# Mutating an antibody Fv against a rhodanese-like domain

The target is a rhodanese-like domain-containing protein from Flavobacteriaceae.

Target sequence: MTIASGSIWHSFLEQDANPEVLYVKSENEPEGTTRFGALSIPLHNTKSFKRTIENLDKQKHYYVYSKSGKSGAIACQNMEDAGFVETINLNGGIANF

Starting Fv, numbered sequentially along each chain: VH: QVQLVQSGAEVKKPGSSVKVSCKASGGSISSYAISWVRQAPGQGLEWMGWINPNKGMINYAQKFQGRVIITADESSNTAYMELNSLKSEDTAVYYCAKAPRKSGAKTISQITIDFGIWGQGTMVTVSS VL: DIVLTQTPLSLPVSLGDQASISCRSSQSVVNIDGENKLHWYLQKPGQSPKLLIYKASNRASGVPDRFSGSGSGTDFTLKISRVEAEDLGVYFCSQDLSLSRITFGAGTKLELK

Modelled complex:
């Protein structure tokens, strides 16, 4: 998986003509507002997570963030295993943004 | 132009770790994507990961995720690759390589990882 | 992973011959911007690889114009118009469509008859 610093992650997102943004939640995270127009995905529900990514366009660039970056990294790895071309995880999550 | 000089050959026991250095001269290492590629004796090339220090970007090949650590030290103009939990199958020549141009990419799709300049290689032998 | 299949594995030539090496990918290596993310390298015995062609058809700096690359999508070709002694060695293709899944072909050995 590609891991990028907050400034580079955000700059690449802004310049991308056709980006997709994913917010990855862990089991213990409270409900919250997403940023960047993100689709929120709960990682802890494996069945729901798999169904969601199966319907996504695997050729697009996915800008992935989570609270600390840990859940985002797991999600990116699972997506790459499923054939996604490019996933970019926000290093340190939104907490370091 | 930019030259990459790697640390010397190493002989290691199974289960140990190795850290190979890659020092740049004639330009800053921080402006480029630096990749690590290995070649087992008589075999083809296998990409391990890359780092771009100025972009704060790191990428690890899935096969090496959890075993490899790629870092860069701007003050010494040196990149490092550390491979842990060594096995006999890790016996190879390890190369660092850099992109031929400074990274001016503003989008992820503009990033190209081509290996324009290569270090001389570091032989790592893992044997009991 | 994207598998790159090179043919032939060995290519015996005489100096001055034209040579043609194929690289086929298991899936398209064209990115969202329409670029072919395929590159060619030469490795001479005992030496590090050297970049020849990037993005299918662009010669790297200092590479003679007798080297040319062509193709798109899944089928790519490296041509040498007149083989010289310095061109002997192993040729590899690589792809970087995914920045986390960079792969190489197995190589084509260009050698004297």
């Amino acid at each position: 998986m590609t891991i990028a610093s907050g400034s580079i992650w955000h700059s690449f997102l802004e310049q991308d003509a056709n980006p997709e943004v994913l917010y990855v939640k862990s089991e213990n995270e409270p409900e919250g507002t997403t940023r960047f127009g993100a689709l929120s995905i709960p990682l802890h529900n494996t069945k729901s997570f798999k169904r969601t990514i199966e319907n996504l366009d695997k050729q697009k660039h996915y800008y992935v963030y989570s609270k600390s970056g840990k859940s985002g990294a797991i999600a990116c790895q699972n997506m790459e295993d499923a054939g996604f071309v490019e996933t970019i995880n926000l290093n340190g999550g939104i907490a370091n943004f | 132009q930019v030259q990459l000089v790697q640390s010397g050959a190493e002989v290691k026991k199974p289960g140990s770790s190795v850290k190979v250095s890659c020092k740049a001269s004639g330009g800053s290492i921080s402006s480029y994507a630096i990749s690590w590629v290995r070649q087992a004796p008589g075999q083809g090339l296998e990409w391990m990961g890359w780092i771009n220090p100025n972009k704060g970007m790191i990428n690890y090949a899935q096969k090496f995720q959890g075993r490899v650590i790629i870092t860069a030290d701007e003050s010494s103009n040196t990149a490092y690759m550390e491979l842990n939990s060594l096995k006999s199958e890790d016996t190879a020549v390890y190369y660092c390589a850099k992109a031929p141009r400074k990274s001016g990419a503003k989008t992820i799709s503009q990033i190209t990882i081509d290996f324009g300049i290569w270090g001389q290689g570091t032989m790592v032998t893992v044997s009991s | 992973d994207i598998v790159l299949t090179q043919t032939p594995l060995s290519l015996p030539v005489s100096l001055g011959d034209q040579a043609s090496i194929s690289c086929r990918s298991s899936q398209s290596v064209v990115n969202i911007d329409g670029e072919n993310k395929l590159h060619w390298y030469l490795q001479k015995p005992g030496q590090s690889p050297k970049l020849l062609i990037y993005k299918a058809s662009n010669r790297a700096s200092g590479v003679p114009d007798r080297f040319s690359g062509s193709g798109s999508g899944t089928d790519f070709t490296l041509k040498i118009s007149r083989v010289e002694a310095e061109d002997l060695g192993v040729y590899f293709c690589s792809q970087d469509l995914s920045l986390s899944r960079i792969t190489f072909g197995a190589g084509t050995k260009l050698e004297l008859k």

All structures and binding changes described here are computed predictions, not laboratory measurements.

## Heavy I58W

Heavy Ile58, in CDR-H2, forms a backbone-to-backbone hydrogen bond with Ile3 in a target strand. In predicted binding, I58W is a large improvement over the starting design and becomes the current lead. Trp58 keeps the bond and lies against target Ile3 and Asn91, while heavy Trp50 gains contact with target Thr2. The broad indole probably covers surface that isoleucine leaves exposed.

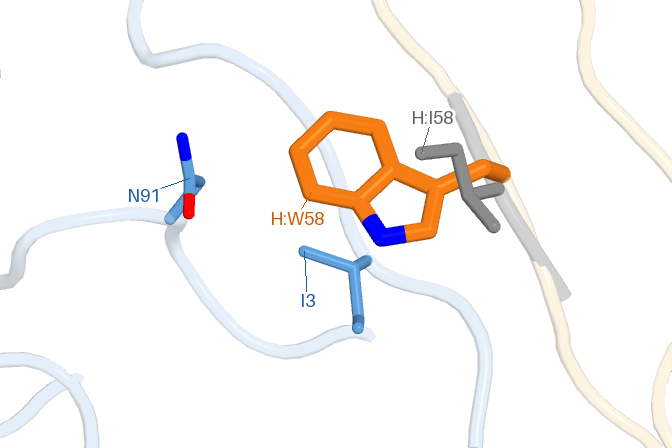
Heavy I58W beside target Ile3 and Asn91, with the old side chain gray, the new one orange and target residues blue. Throughout, dashed lines are the polar contacts of just the one model drawn; some don't hold up in repeat predictions, and the text doesn't count them.

## Heavy M57A

Heavy Met57 rests against target Ala4 and the helix residues Ile8 and Phe12. Modelling places M57A below the current lead. Alanine reaches only Ala4, suggesting that a long nonpolar side chain is needed to bridge strand and helix.

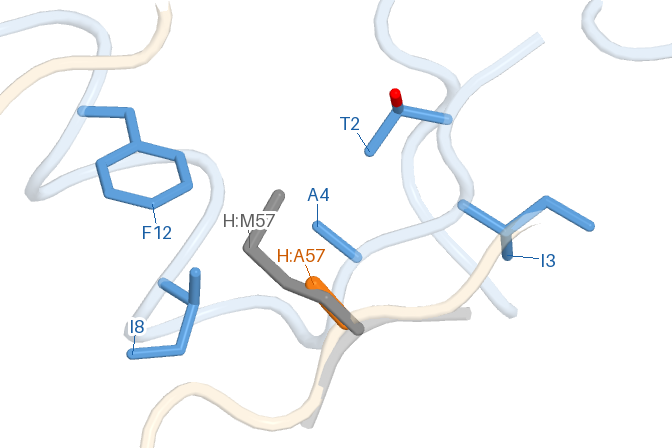
Heavy M57A with target Thr2, Ile3, Ala4, Ile8 and Phe12.

## Heavy W58L

Heavy Trp58 covers target Ile3 and Asn91. Predicted affinity falls with W58L. Leucine retains the backbone bond but loses both side-chain contacts, and heavy Trp50 parts from target Thr2. Hydrophobicity alone seems insufficient here.

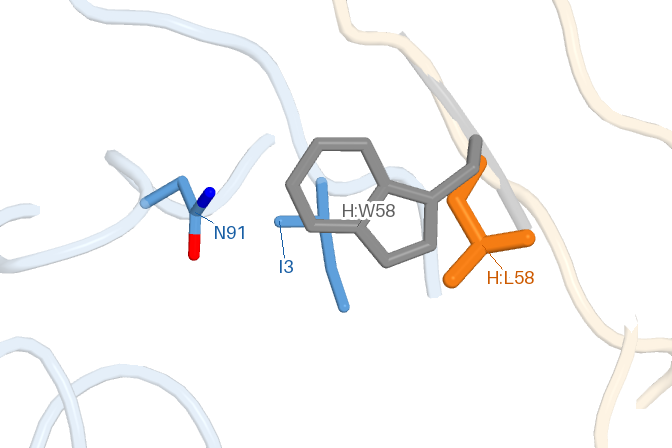
Heavy W58L with target Ile3 and Asn91.

## Heavy W58V

This trial replaces the same tryptophan, over target Ile3 and Asn91, with valine. As a result, much of the predicted affinity is lost. Val58 keeps the backbone bond and touches Ile3 but misses Asn91, as isoleucine and leucine do, so the ring's reach probably matters. The contacts do not explain why valine fares worse than leucine.

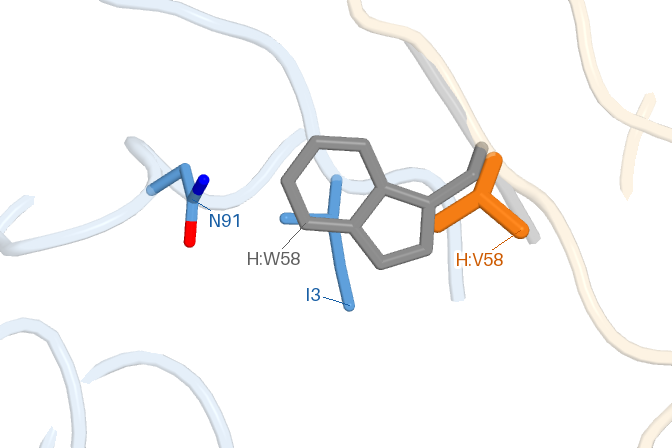
Heavy W58V with target Ile3 and Asn91.

## Heavy G56M

Heavy Gly56 hydrogen-bonds to the backbone of Ser5 in a target loop. With G56M, the binder is expected to rank alongside the current lead, which stays unchanged. Methionine preserves the bond and adds contact with Ser5, but that small polar residue probably offers it little to bury.

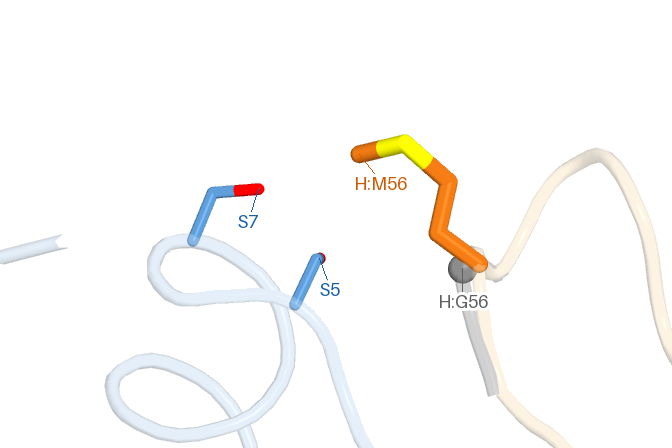
Heavy G56M with target Ser5 and Ser7.

## Light I32T

Light Ile32, in CDR-L1, only grazes target Asn18 and His61. In modelled binding, I32T is neither a gain nor a loss, and it is not retained. Threonine just brushes His61, consistent with a peripheral position that contributes little.

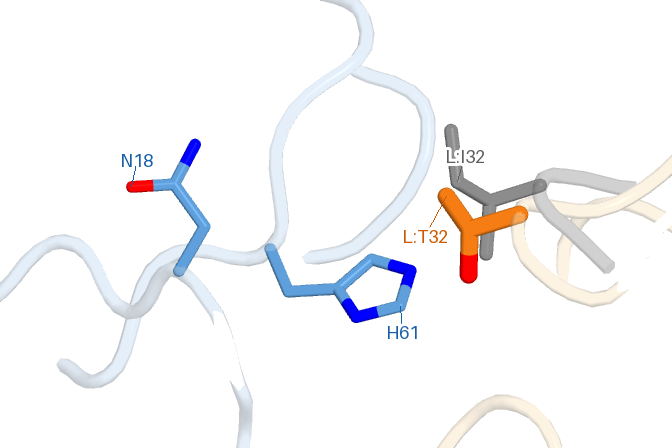
Light I32T with target Asn18 and His61.

## Light I32R/R101M

Light Ile32 skims the same residues, while light Arg101, in CDR-L3, lies against Glu80 in a target helix and hydrogen-bonds to its backbone. The prediction puts I32R/R101M below the current lead. Arg32 forms a salt bridge with target Asp16 and hydrogen bonds to His61 and the Asn18 backbone, but Met101 has no lasting contact. Losing Arg101 may outweigh the new bonds, although the pair leaves the two effects unseparated.

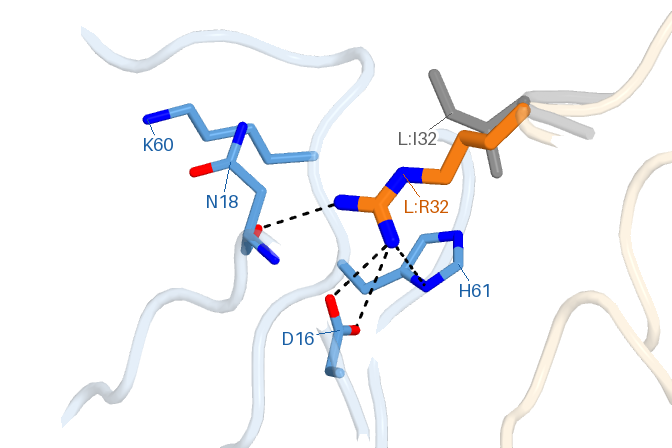
Light I32R with target Asp16, Asn18, Lys60 and His61.

## Heavy W58L/I108P

Heavy Trp58 covers target Ile3 and Asn91, and heavy Ile108, in CDR-H3, nestles among target Phe12, His61, Glu86 and Ile88. Predicted affinity drops sharply with W58L/I108P. Leu58 again keeps only its backbone bond, and Pro108 trades His61 for target Tyr63. Since W58L alone costs less, proline probably adds to the damage, perhaps by constraining the loop.

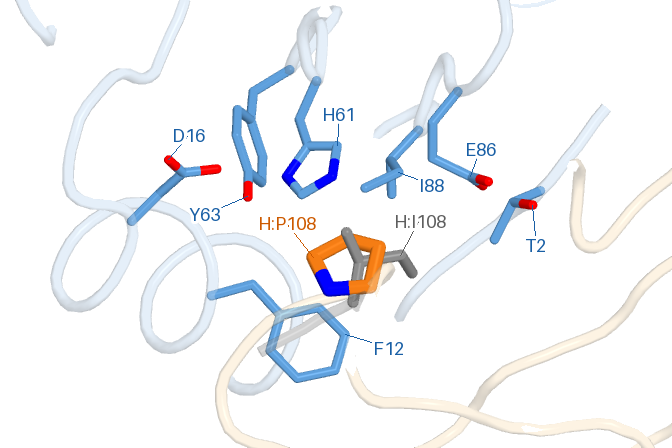
Heavy I108P with target Thr2, Phe12, Asp16, His61, Tyr63, Glu86 and Ile88.

## Light L97Y/S98R

In CDR-L3, light Leu97 makes glancing contact with target Glu86, and light Ser98 hydrogen-bonds to the backbone of target Val85. L97Y/S98R brings a gain in predicted affinity and becomes the current lead.

Tyr97 hydrogen-bonds to target Gln59 and leans on Val85. Arg98 runs along target Gly83 and Val85, bonding to the backbones of Glu80 and Phe84, and light Arg101 gains a salt bridge with target Asp81. Arginine plausibly suits the exposed carbonyls where the helix ends, but neither mutation can be credited alone.

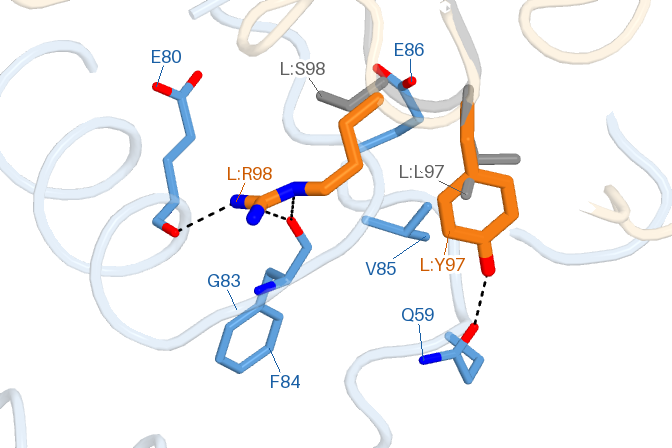
Light L97Y/S98R with target Gln59, Glu80, Gly83, Phe84, Val85 and Glu86.

## Heavy P53R

Heavy Pro53, in CDR-H2, has no persistent contact with the target. With P53R, the binder is predicted to rank level with the current lead, which stands. Arginine finds no partner either, so its charge presumably goes unused.

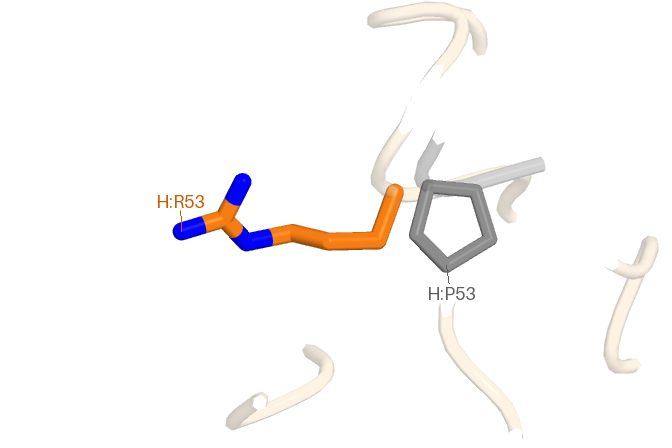
Heavy P53R, with no target residue near enough to be drawn.

## Light R101S

Light Arg101 now lies against target Glu80 and pairs with Asp81. In predicted binding, R101S is a step backward. Serine reaches neither, and light Arg98 loses its contacts with target Gly83 and Phe84. This acidic site appears to favor a long, positive side chain, which may also steady the surrounding loop.

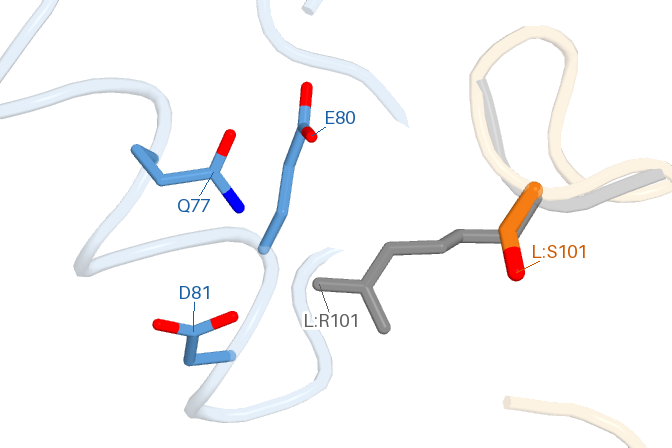
Light R101S with target Gln77, Glu80 and Asp81.

## Heavy G56I/S109F

Heavy Gly56 bonds to the target Ser5 backbone, and heavy Ser109, in CDR-H3, brushes target His61. Modelling ranks G56I/S109F below the current lead. Ile56 keeps the bond and touches Ser5, and Phe109 meets His61, but heavy Met57 loses target Ile8 and CDR-L3 loses contacts with target Met1 and Glu80. The added bulk may shift the binder, though which mutation is responsible is unclear.

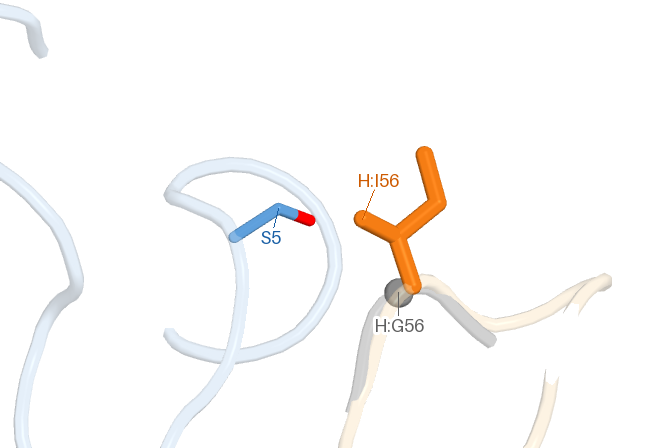
Heavy G56I with target Ser5.

## Heavy A105S with light R101I

Heavy Ala105, in CDR-H3, grazes target Phe12, while light Arg101 engages target Glu80 and Asp81. Predicted affinity falls steeply with A105S/R101I. Ser105 still only grazes Phe12, and Ile101 touches Glu80 but cannot form the salt bridge. Heavy Met57 also slips off target Ile8. The lost charge fits the other Arg101 replacements, but A105S may share the cost.

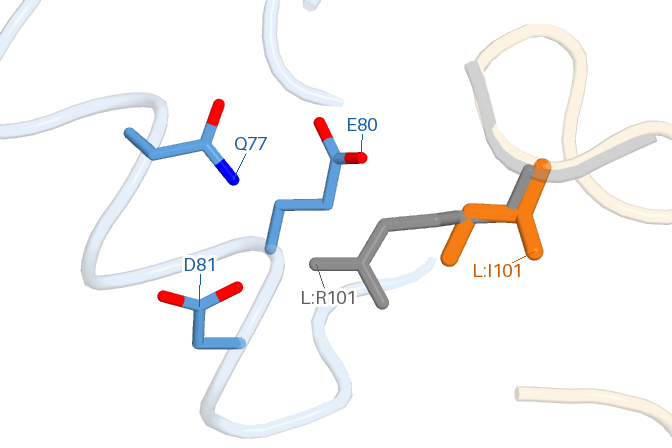
Light R101I with target Gln77, Glu80 and Asp81.

## Heavy N52L

Heavy Asn52, in CDR-H2, makes no steady contact with the target. N52L yields a gain in predicted affinity and becomes the current lead. Leucine also stays clear of the target, so the contacts do not explain the result. It might help shape the loop that presents heavy residues 56 to 59.

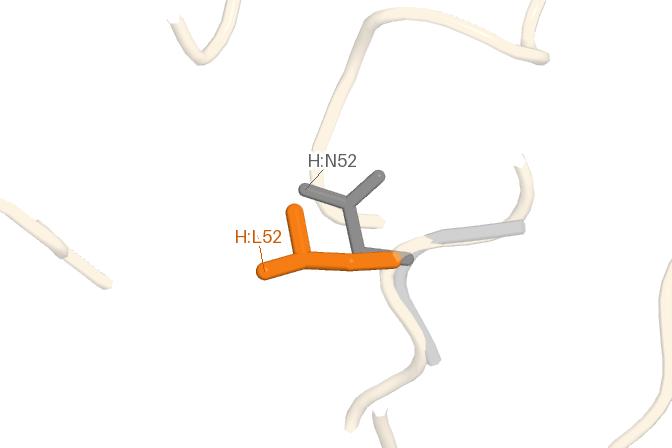
Heavy N52L, with no target residue close enough to be drawn.

## Heavy A105F/I108W

Heavy Ala105 skims target Phe12, and heavy Ile108 now sits against target His61, Glu86 and Ile88. With A105F/I108W, the binder is expected to rank far below the current lead. Phe105 gains no firmer hold. Trp108 keeps those contacts, reaches target Thr2 and hydrogen-bonds to Tyr63, but light Arg98 loses contact with target Gly83 and Val85. One or both rings may crowd the interface and displace the light chain.

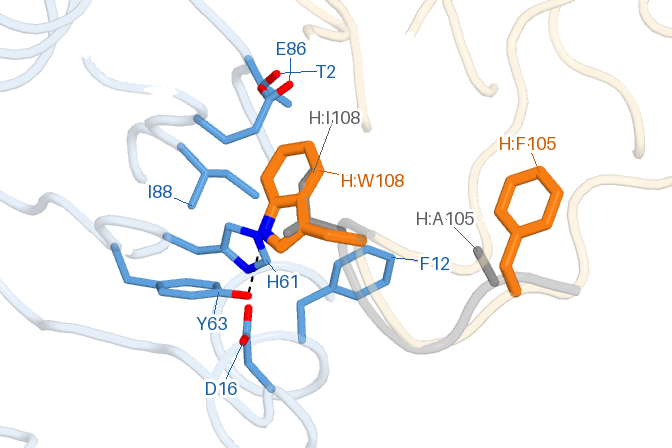
Heavy A105F/I108W with target Thr2, Phe12, Asp16, His61, Tyr63, Glu86 and Ile88.

## Heavy I111M

Heavy Ile111, in CDR-H3, rests against target Phe12. In modelled binding, I111M is a setback. Methionine touches the same ring, so the contacts give no clear reason; the stiffer, branched isoleucine may simply fit better.

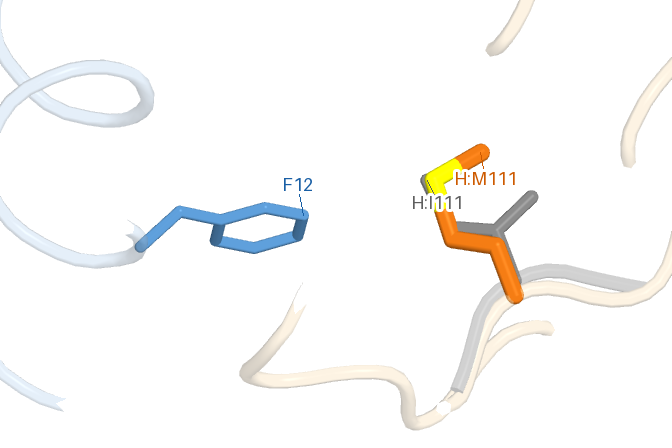
Heavy I111M with target Phe12.

## Heavy I108Y

Heavy Ile108 fits against target His61, Glu86 and Ile88. The prediction places I108Y below the current lead. Tyrosine hydrogen-bonds to target Thr2 and Glu86 and touches Phe12 and Ile88, but leaves His61. Other bonds rearrange: CDR-L3 gains some, while those from light Tyr97 to target Gln59 and from heavy Gln62 to target Gln77 disappear. As with tryptophan, a large ring here seems to disturb the fit elsewhere.

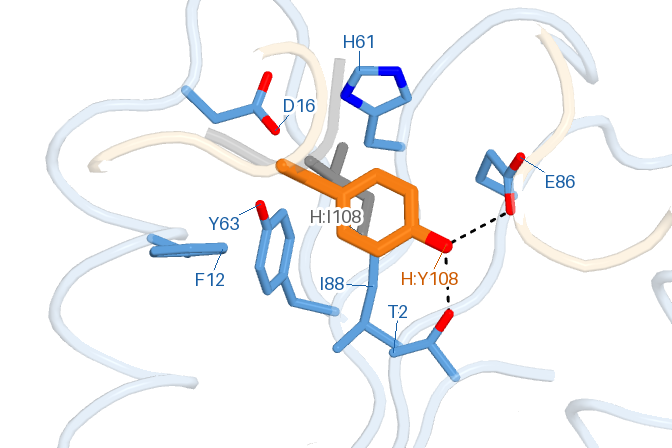
Heavy I108Y with target Thr2, Phe12, Asp16, His61, Tyr63, Glu86 and Ile88.

## The resulting design

The best design carries heavy N52L/I58W and light L97Y/S98R. It is predicted to bind far better than the starting Fv, and its interface is modelled with confidence.

Its sequence is: VH: QVQLVQSGAEVKKPGSSVKVSCKASGGSISSYAISWVRQAPGQGLEWMGWILPNKGMWNYAQKFQGRVIITADESSNTAYMELNSLKSEDTAVYYCAKAPRKSGAKTISQITIDFGIWGQGTMVTVSS VL: DIVLTQTPLSLPVSLGDQASISCRSSQSVVNIDGENKLHWYLQKPGQSPKLLIYKASNRASGVPDRFSGSGSGTDFTLKISRVEAEDLGVYFCSQDYRLSRITFGAGTKLELK

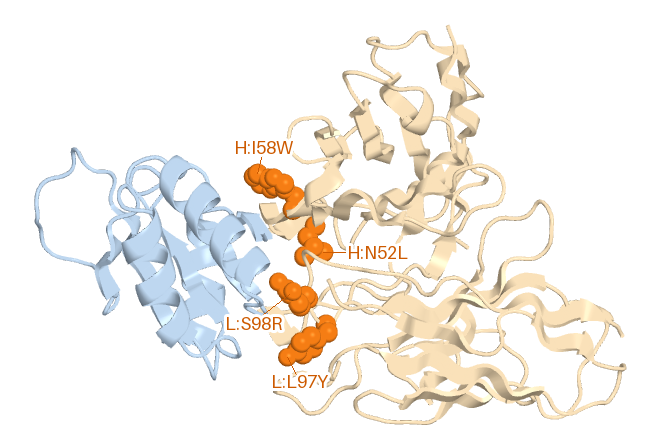
The final complex, with the target pale blue, the binder pale orange and side chains that differ from the start as orange spheres.

## What this target wants from a binder

The predictions favor a CDR-H2 that follows the target's N-terminal segment, with backbone bonds from heavy positions 56 and 58 to target Ser5 and Ile3. They favor a broad tryptophan at heavy 58, reaching target Asn91, and a long nonpolar methionine at heavy 57, reaching target Ile8 and Phe12. Leucine is preferred to asparagine at heavy 52, for reasons that remain unclear.

In CDR-H3, they favor compact, branched isoleucines at heavy 108, against the target's strands, and at heavy 111, against target Phe12. In CDR-L3, they favor a positive arginine at light 101 for target Glu80 and Asp81, and the pair Tyr97 and Arg98 for hydrogen bonding and packing around the target loop at Val85.

The predictions argue against smaller side chains at heavy 57 or 58, rings at heavy 108 and uncharged residues at light 101. Extra contacts are no guarantee of better predicted binding, especially when established ones are lost in exchange.